# Side-chain replacements in a minibinder against a putative snRNP Sm-like protein

Target, putative snRNP Sm-like protein: MASGIERPLDLLNQSKGKEVLVQLKGDKQYVGTLVAFDIHINVVLDNAKEMVEGEIKKNIGLTFVRGDTIIYISPASTSVEK

Starting binder: SLKIIKYNLKPINDKEAEFSYILDNGKEYSVIFPAPGEGPIFFYHYAKDGKLYLKVWDVKNDKWKEIELPQ

Modelled complex:
Amino acid sequence: MASGIERPLDLLNQSKGKEVLVQLKGDKQYVGTLVAFDIHINVVLDNAKEMVEGEIKKNIGLTFVRGDTIIYISPASTSVEK
Amino acid sequence: SLKIIKYNLKPINDKEAEFSYILDNGKEYSVIFPAPGEGPIFFYHYAKDGKLYLKVWDVKNDKWKEIELPQ
């Protein structure tokens, strides 16, 4: 079992305090520090930036993201786009 | 050894998603897998014994599903 990843929330626990890429519906991405999440995969990002087509469009700062808008969350260190 | 340096994951319809990736030798690949559109897709990739794998959470069966990735 890879580093205590038995369930999806374990993956998120390992990402707390780290920069993550959040892929949203509608081809929008946020990149920011994962501060908090809940069992519905609502997340709070700090120092968040909105990216569209690989380009930073906005600096958002601290933001809440609803789980129902999220396609996936991945570590930014190996992410597809900045 | 070959490593994934860039990847993306995209739902392509209500039943399937595509995982696309670029290896450090510059070659590009993709795989399509079942992913009913219910909430976020949880996944991670890893290498073992010279092979590349994608693990995707299967919500219906409450377990991880493993897919060997082309290279």

All structures and effects reported here were computed, not measured.

## Trial 1: p.Tyr44Phe

Relative to the starting design, which served as the baseline, p.Tyr44Phe left predicted binding essentially unchanged. In strand 4 of the binder, Tyr44 had packed against target Ala2, Ile5 and Leu11, and phenylalanine retained the first two. The hydroxyl therefore appeared dispensable, and the baseline was kept.

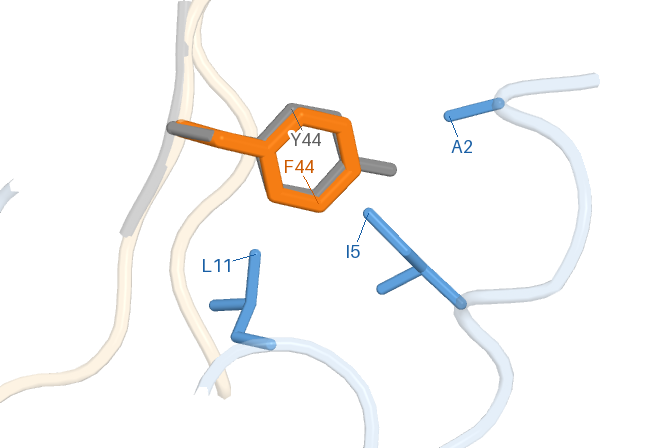
Close-up of p.Tyr44Phe with target Ala2, Ile5 and Leu11, showing the old side chain in gray, the new one in orange and target residues in blue. Here and below, any dashes link polar atoms that lie close in one sampled model; the discussion ignores those that don't recur across predictions.

## Trial 2: p.Lys6Glu

Modeling suggested that the binder retained its affinity after p.Lys6Glu. This charge reversal in strand 1 removed a salt bridge to target Glu81, while binder Trp64 gained packing against target Glu6. The bridge apparently contributed little, and the baseline stood.

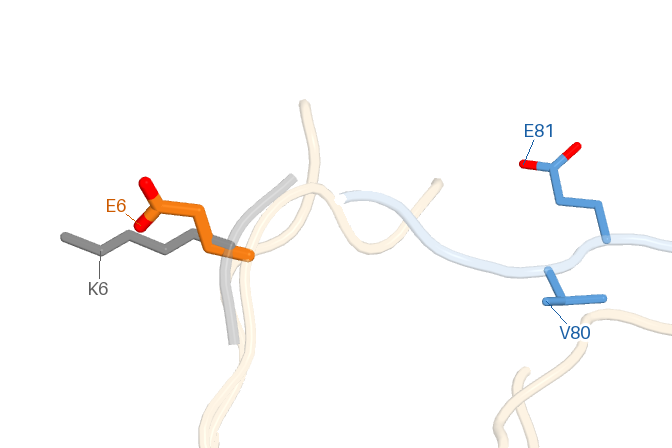
Replacement p.Lys6Glu with target Val80 and Glu81.

## Trial 3: p.Asn8Trp

For predicted binding, p.Asn8Trp was beneficial, and it entered the baseline. Asn8, in strand 1, had hydrogen-bonded to target Tyr72, whereas tryptophan only grazed that residue. The contacts did not explain the gain.

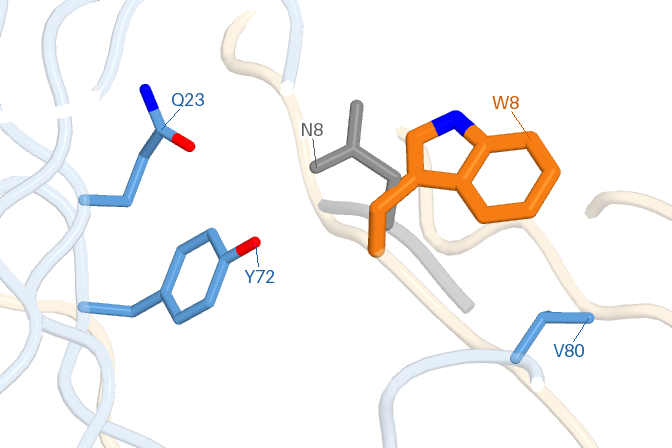
Replacement p.Asn8Trp with target Gln23, Tyr72 and Val80.

## Trial 4: p.Phe43His

Introducing p.Phe43His gave a weaker predicted binder, and the replacement was discarded. Phe43, in strand 4, had packed against target Tyr72; histidine instead hydrogen-bonded to target Ser74. The polar contact seemed a poor substitute for packing by the larger, more hydrophobic ring.

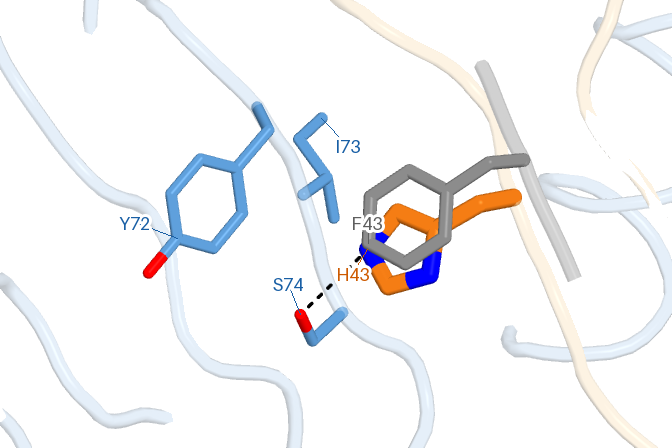
Replacement p.Phe43His with target Tyr72, Ile73 and Ser74.

## Trial 5: p.Pro11Phe

The computed outcome of p.Pro11Phe was about level with the baseline, which was retained. Both residues packed against target Ile71 from strand 1, although binder Trp64 lost its contact with target Arg7. The additional hydrophobic bulk appeared to be tolerated without benefit.

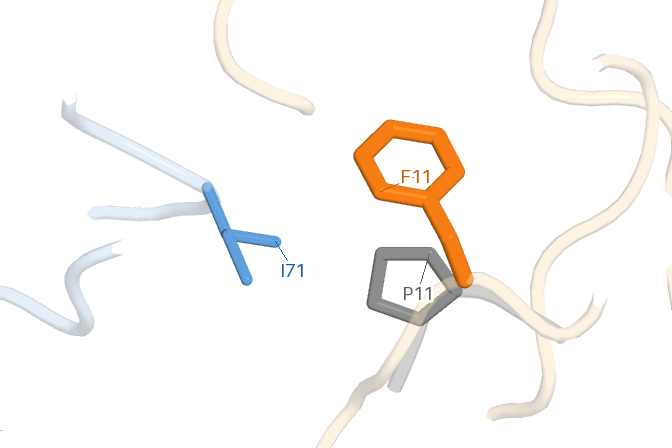
Replacement p.Pro11Phe with target Ile71.

## Trial 6: p.Asp62Tyr

Modeling indicated that the binder lost affinity with p.Asp62Tyr. Asp62, in strand 6, had formed a salt bridge with target Arg7, which tyrosine scarcely reached. The pose shifted, adding a hydrogen bond from binder Tyr7 to the target Pro75 backbone and packing between binder Phe43 and target Ser74. These apparently failed to offset the lost charge pair, and Asp62 was kept.

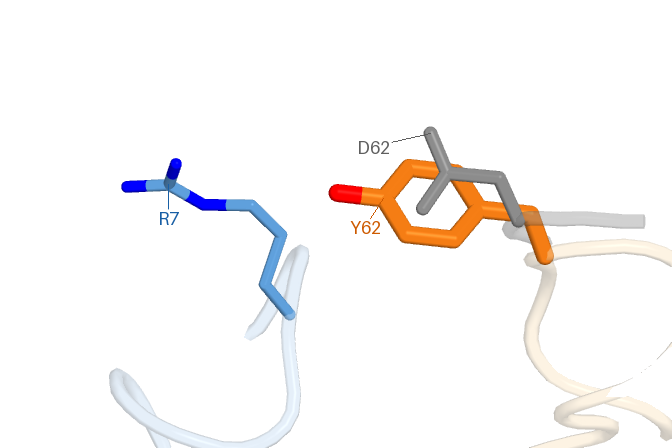
Replacement p.Asp62Tyr with target Arg7.

## Trial 7: p.Lys55Arg

The replacement p.Lys55Arg was neutral for predicted binding and was not adopted. Neither side chain made a persistent target contact from this strand 5 position, and the positive charge was conserved, consistent with the lack of effect.

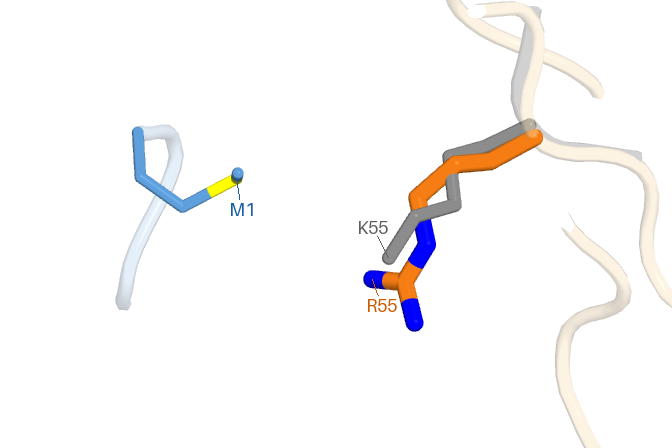
Replacement p.Lys55Arg with target Met1.

## Trial 8: p.Tyr7Lys

With p.Tyr7Lys, the design became a much stronger predicted binder and was taken as the new baseline. In the preceding baseline, Tyr7 of strand 1 had only brushed target Ser74, Pro75 and Thr78. Lysine packed against target Leu21 and hydrogen-bonded to Ser74 and the Pro75 backbone, as suited a flexible hydrocarbon chain ending in a hydrogen-bond donor.

The pose also shifted. The backbone of binder Leu9 gained a hydrogen bond to target Tyr72, while binder Ile41 gained packing against Tyr72 and a backbone-to-backbone hydrogen bond with target Ile73. Part of the improvement may thus have come from more extensive pairing between binder and target strands.

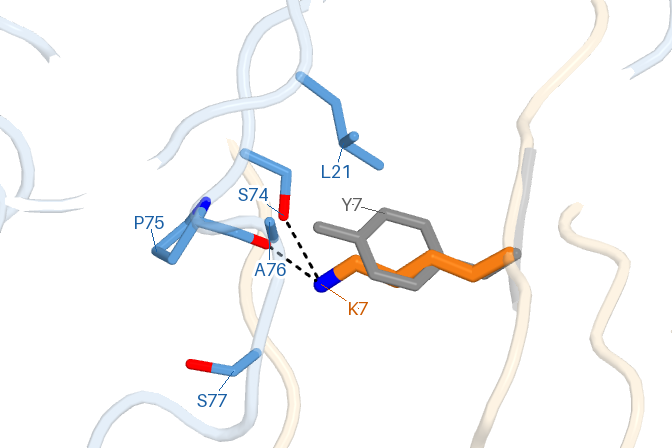
Replacement p.Tyr7Lys with target Leu21, Ser74, Pro75, Ala76 and Ser77, the old binder superimposed on the new pose.

## Trial 9: p.Lys7Gln

Against this baseline, p.Lys7Gln produced a large loss in predicted binding and was rejected. Glutamine preserved the packing against target Leu21 and the bond to the Pro75 backbone, but not the bond to Ser74. Elsewhere, binder Lys6 and Trp8 gained contacts with target Gly54 and Glu53, while binder Tyr44, Lys48 and Trp64 lost packing against target Ser79, Lys82 and Glu6, respectively. A shorter, neutral amide apparently could not stand in for the lysine amine.

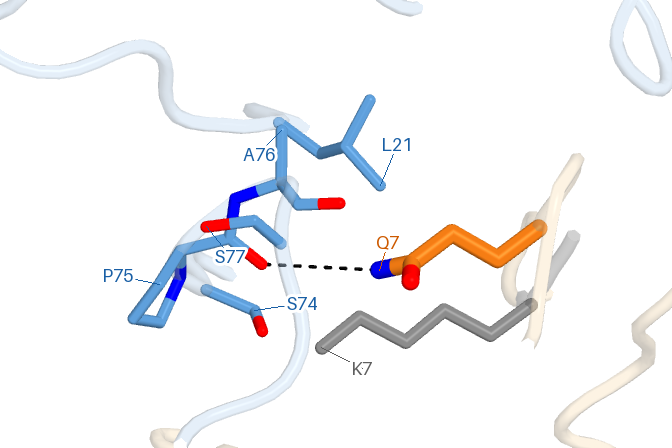
Replacement p.Lys7Gln with target Leu21, Ser74, Pro75, Ala76 and Ser77.

## Trial 10: p.Phe43Leu

In the model, affinity declined upon p.Phe43Leu, so phenylalanine was retained. Leucine reproduced the packing against target Tyr72 and Ser74 and the backbone-mediated bonds to Ile73 and Ser74. However, the backbone of binder Leu9 switched its hydrogen bond from target Tyr72 to Gln23, and binder Tyr44 and Trp64 lost packing against target Ser79 and Glu6. Together with the histidine result, this suggested that the site favored a flat, nonpolar ring.

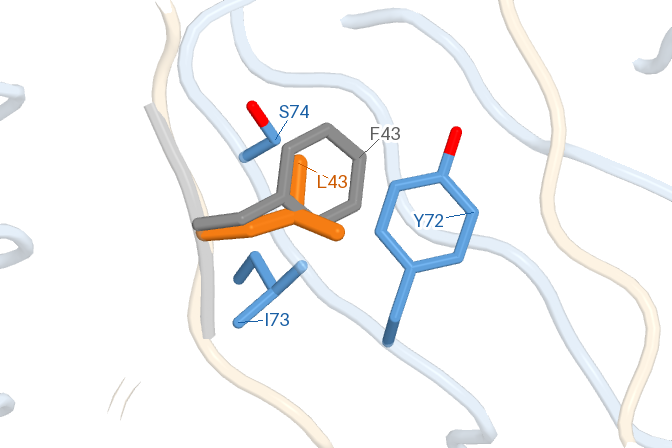
Replacement p.Phe43Leu with target Tyr72, Ile73 and Ser74.

## Trial 11: p.Phe42Glu

The replacement p.Phe42Glu was strongly detrimental to predicted binding and was dropped. From strand 4, Phe42 had packed against target Pro8, Leu12 and Ile41; glutamate reached only Pro8. The loss probably reflected both reduced packing and the cost of placing a carboxylate in a hydrophobic patch.

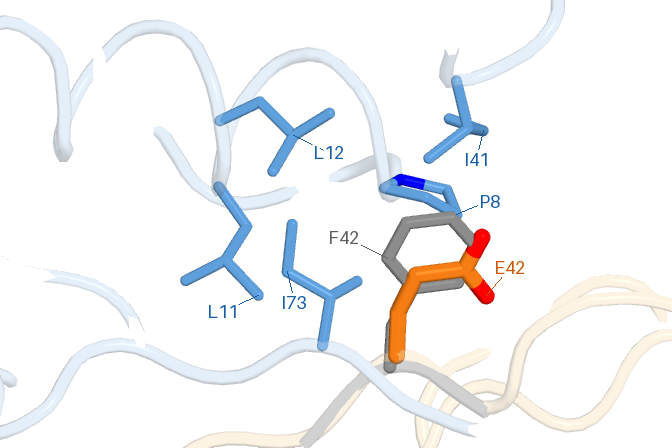
Replacement p.Phe42Glu with target Pro8, Leu11, Leu12, Ile41 and Ile73.

## Trial 12: p.Tyr46Phe

Carrying p.Tyr46Phe, the design was predicted to bind much like the baseline, which remained in place. This strand 4 ring exchanged packing against target Met1 for Ser79 and Glu81, and binder Lys48 lost its packing against target Lys82. These contacts with the target's termini seemed interchangeable.

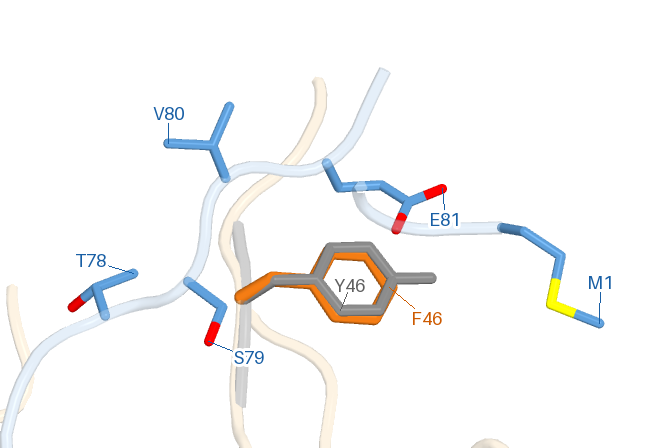
Replacement p.Tyr46Phe with target Met1, Thr78, Ser79, Val80 and Glu81.

## Trial 13: p.Lys7Phe

The computed result of p.Lys7Phe was a loss in binding, and Lys7 was kept. Phenylalanine packed against target Leu21 and Ala76 but made neither of the lysine's hydrogen bonds, and contact with target Ser79 passed from binder Tyr44 to Tyr46. The penalty was smaller than for glutamine, so hydrogen bonding alone did not account for the ranking; nonpolar packing may have partly compensated.

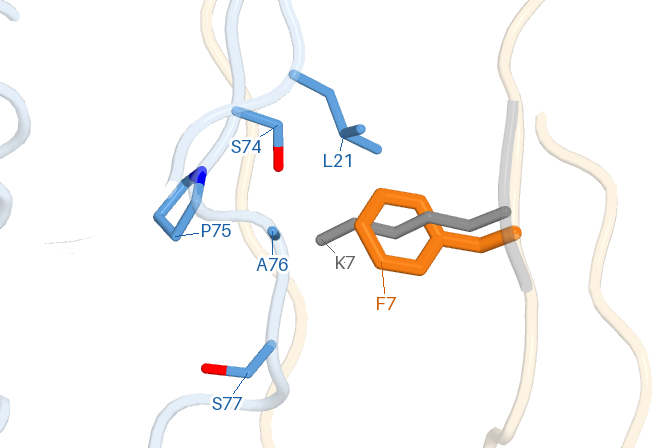
Replacement p.Lys7Phe with target Leu21, Ser74, Pro75, Ala76 and Ser77.

## Trial 14: p.Phe42Leu

Modeling suggested that the binder gained affinity upon p.Phe42Leu, which joined the baseline. Leucine maintained packing against target Pro8 and Ile41 and exchanged Leu12 for Ile73. The gain came despite the loss of hydrogen bonds from the binder Leu9 backbone to target Tyr72 and from binder Trp64 to the target Ile5 backbone. Given the glutamate result, the patch appeared to need a hydrophobic residue, with a smaller, branched one perhaps fitting better than a ring.

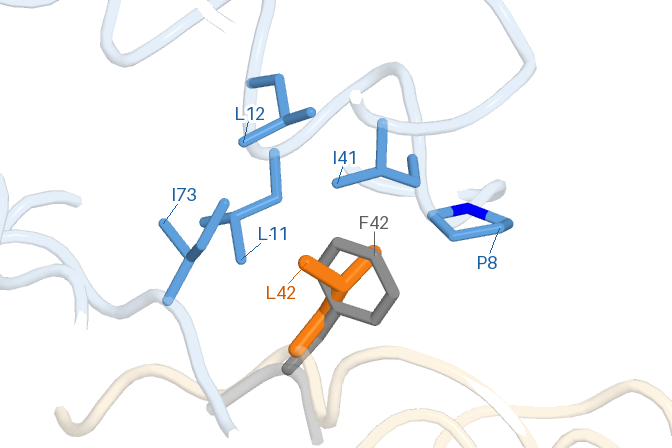
Replacement p.Phe42Leu with target Pro8, Leu11, Leu12, Ile41 and Ile73.

## Trial 15: p.Leu9Ala

For predicted binding, p.Leu9Ala was highly unfavorable, and it was not retained. Like leucine, alanine contacted target Tyr72 from strand 1, so no partner was lost. Its single methyl group presumably covered much less of the aromatic ring.

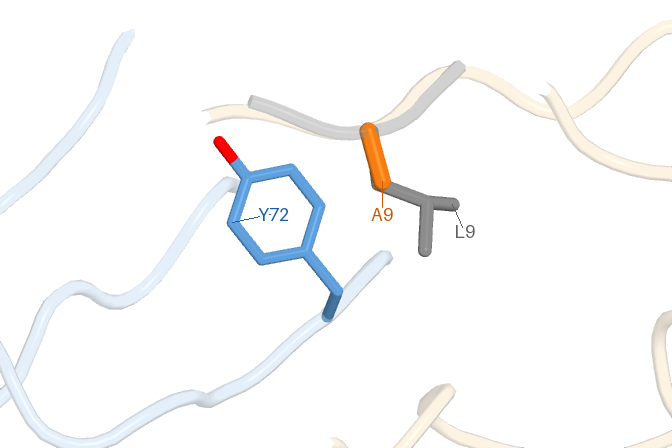
Replacement p.Leu9Ala with target Tyr72.

## Trial 16: p.Leu9Arg

Substituting p.Leu9Arg yielded a far weaker predicted binder, leaving the baseline unchanged. Arginine still packed against target Tyr72 and hydrogen-bonded to it through the backbone. Binder Ala47 gained a backbone-to-backbone bond with target Glu81, but binder Pro11 lost contact with target Ile71. With both a small and a long, charged residue disfavored, the position seemed to require a medium-sized hydrophobic side chain.

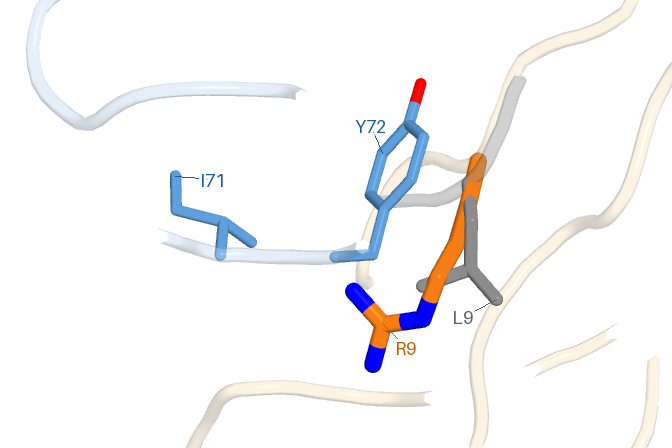
Replacement p.Leu9Arg with target Ile71 and Tyr72.

## Final design: p.Tyr7Lys/p.Asn8Trp/p.Phe42Leu

The best design combined three replacements. It was predicted to bind far better than the starting design, with a confidently modeled interface.

Final binder: SLKIIKKWLKPINDKEAEFSYILDNGKEYSVIFPAPGEGPILFYHYAKDGKLYLKVWDVKNDKWKEIELPQ

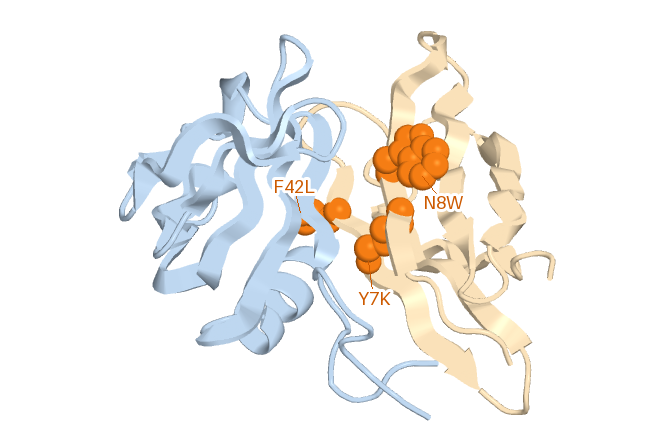
The final complex, with the target in pale blue, the binder in pale orange and side chains differing from the start as orange spheres.

## What the predictions favored

The modeled interface centered on backbone pairing of binder Ile41 and Phe43 with target Ile71 and Ile73. Around it, the predictions favored nonpolar side chains of particular shapes: binder Leu42 against target Pro8, Ile41 and Ile73, and binder Phe43 and Leu9 against target Tyr72. They also favored two charged binder residues: Lys7, reaching target Leu21, Ser74 and Pro75, and Asp62, paired with target Arg7. Tryptophan was preferred to asparagine at binder position 8, for unclear reasons. Binder Trp57 and Trp64 covered target Arg7 and Pro8 but were not varied.

The predictions argued against introducing charge at binder positions 9 or 42, shrinking Leu9, replacing Phe43 with histidine or leucine, placing glutamine or an aromatic ring at position 7, and sacrificing the Asp62 salt bridge. The replacements tested at binder positions 6, 11, 44, 46 and 55 made little computed difference.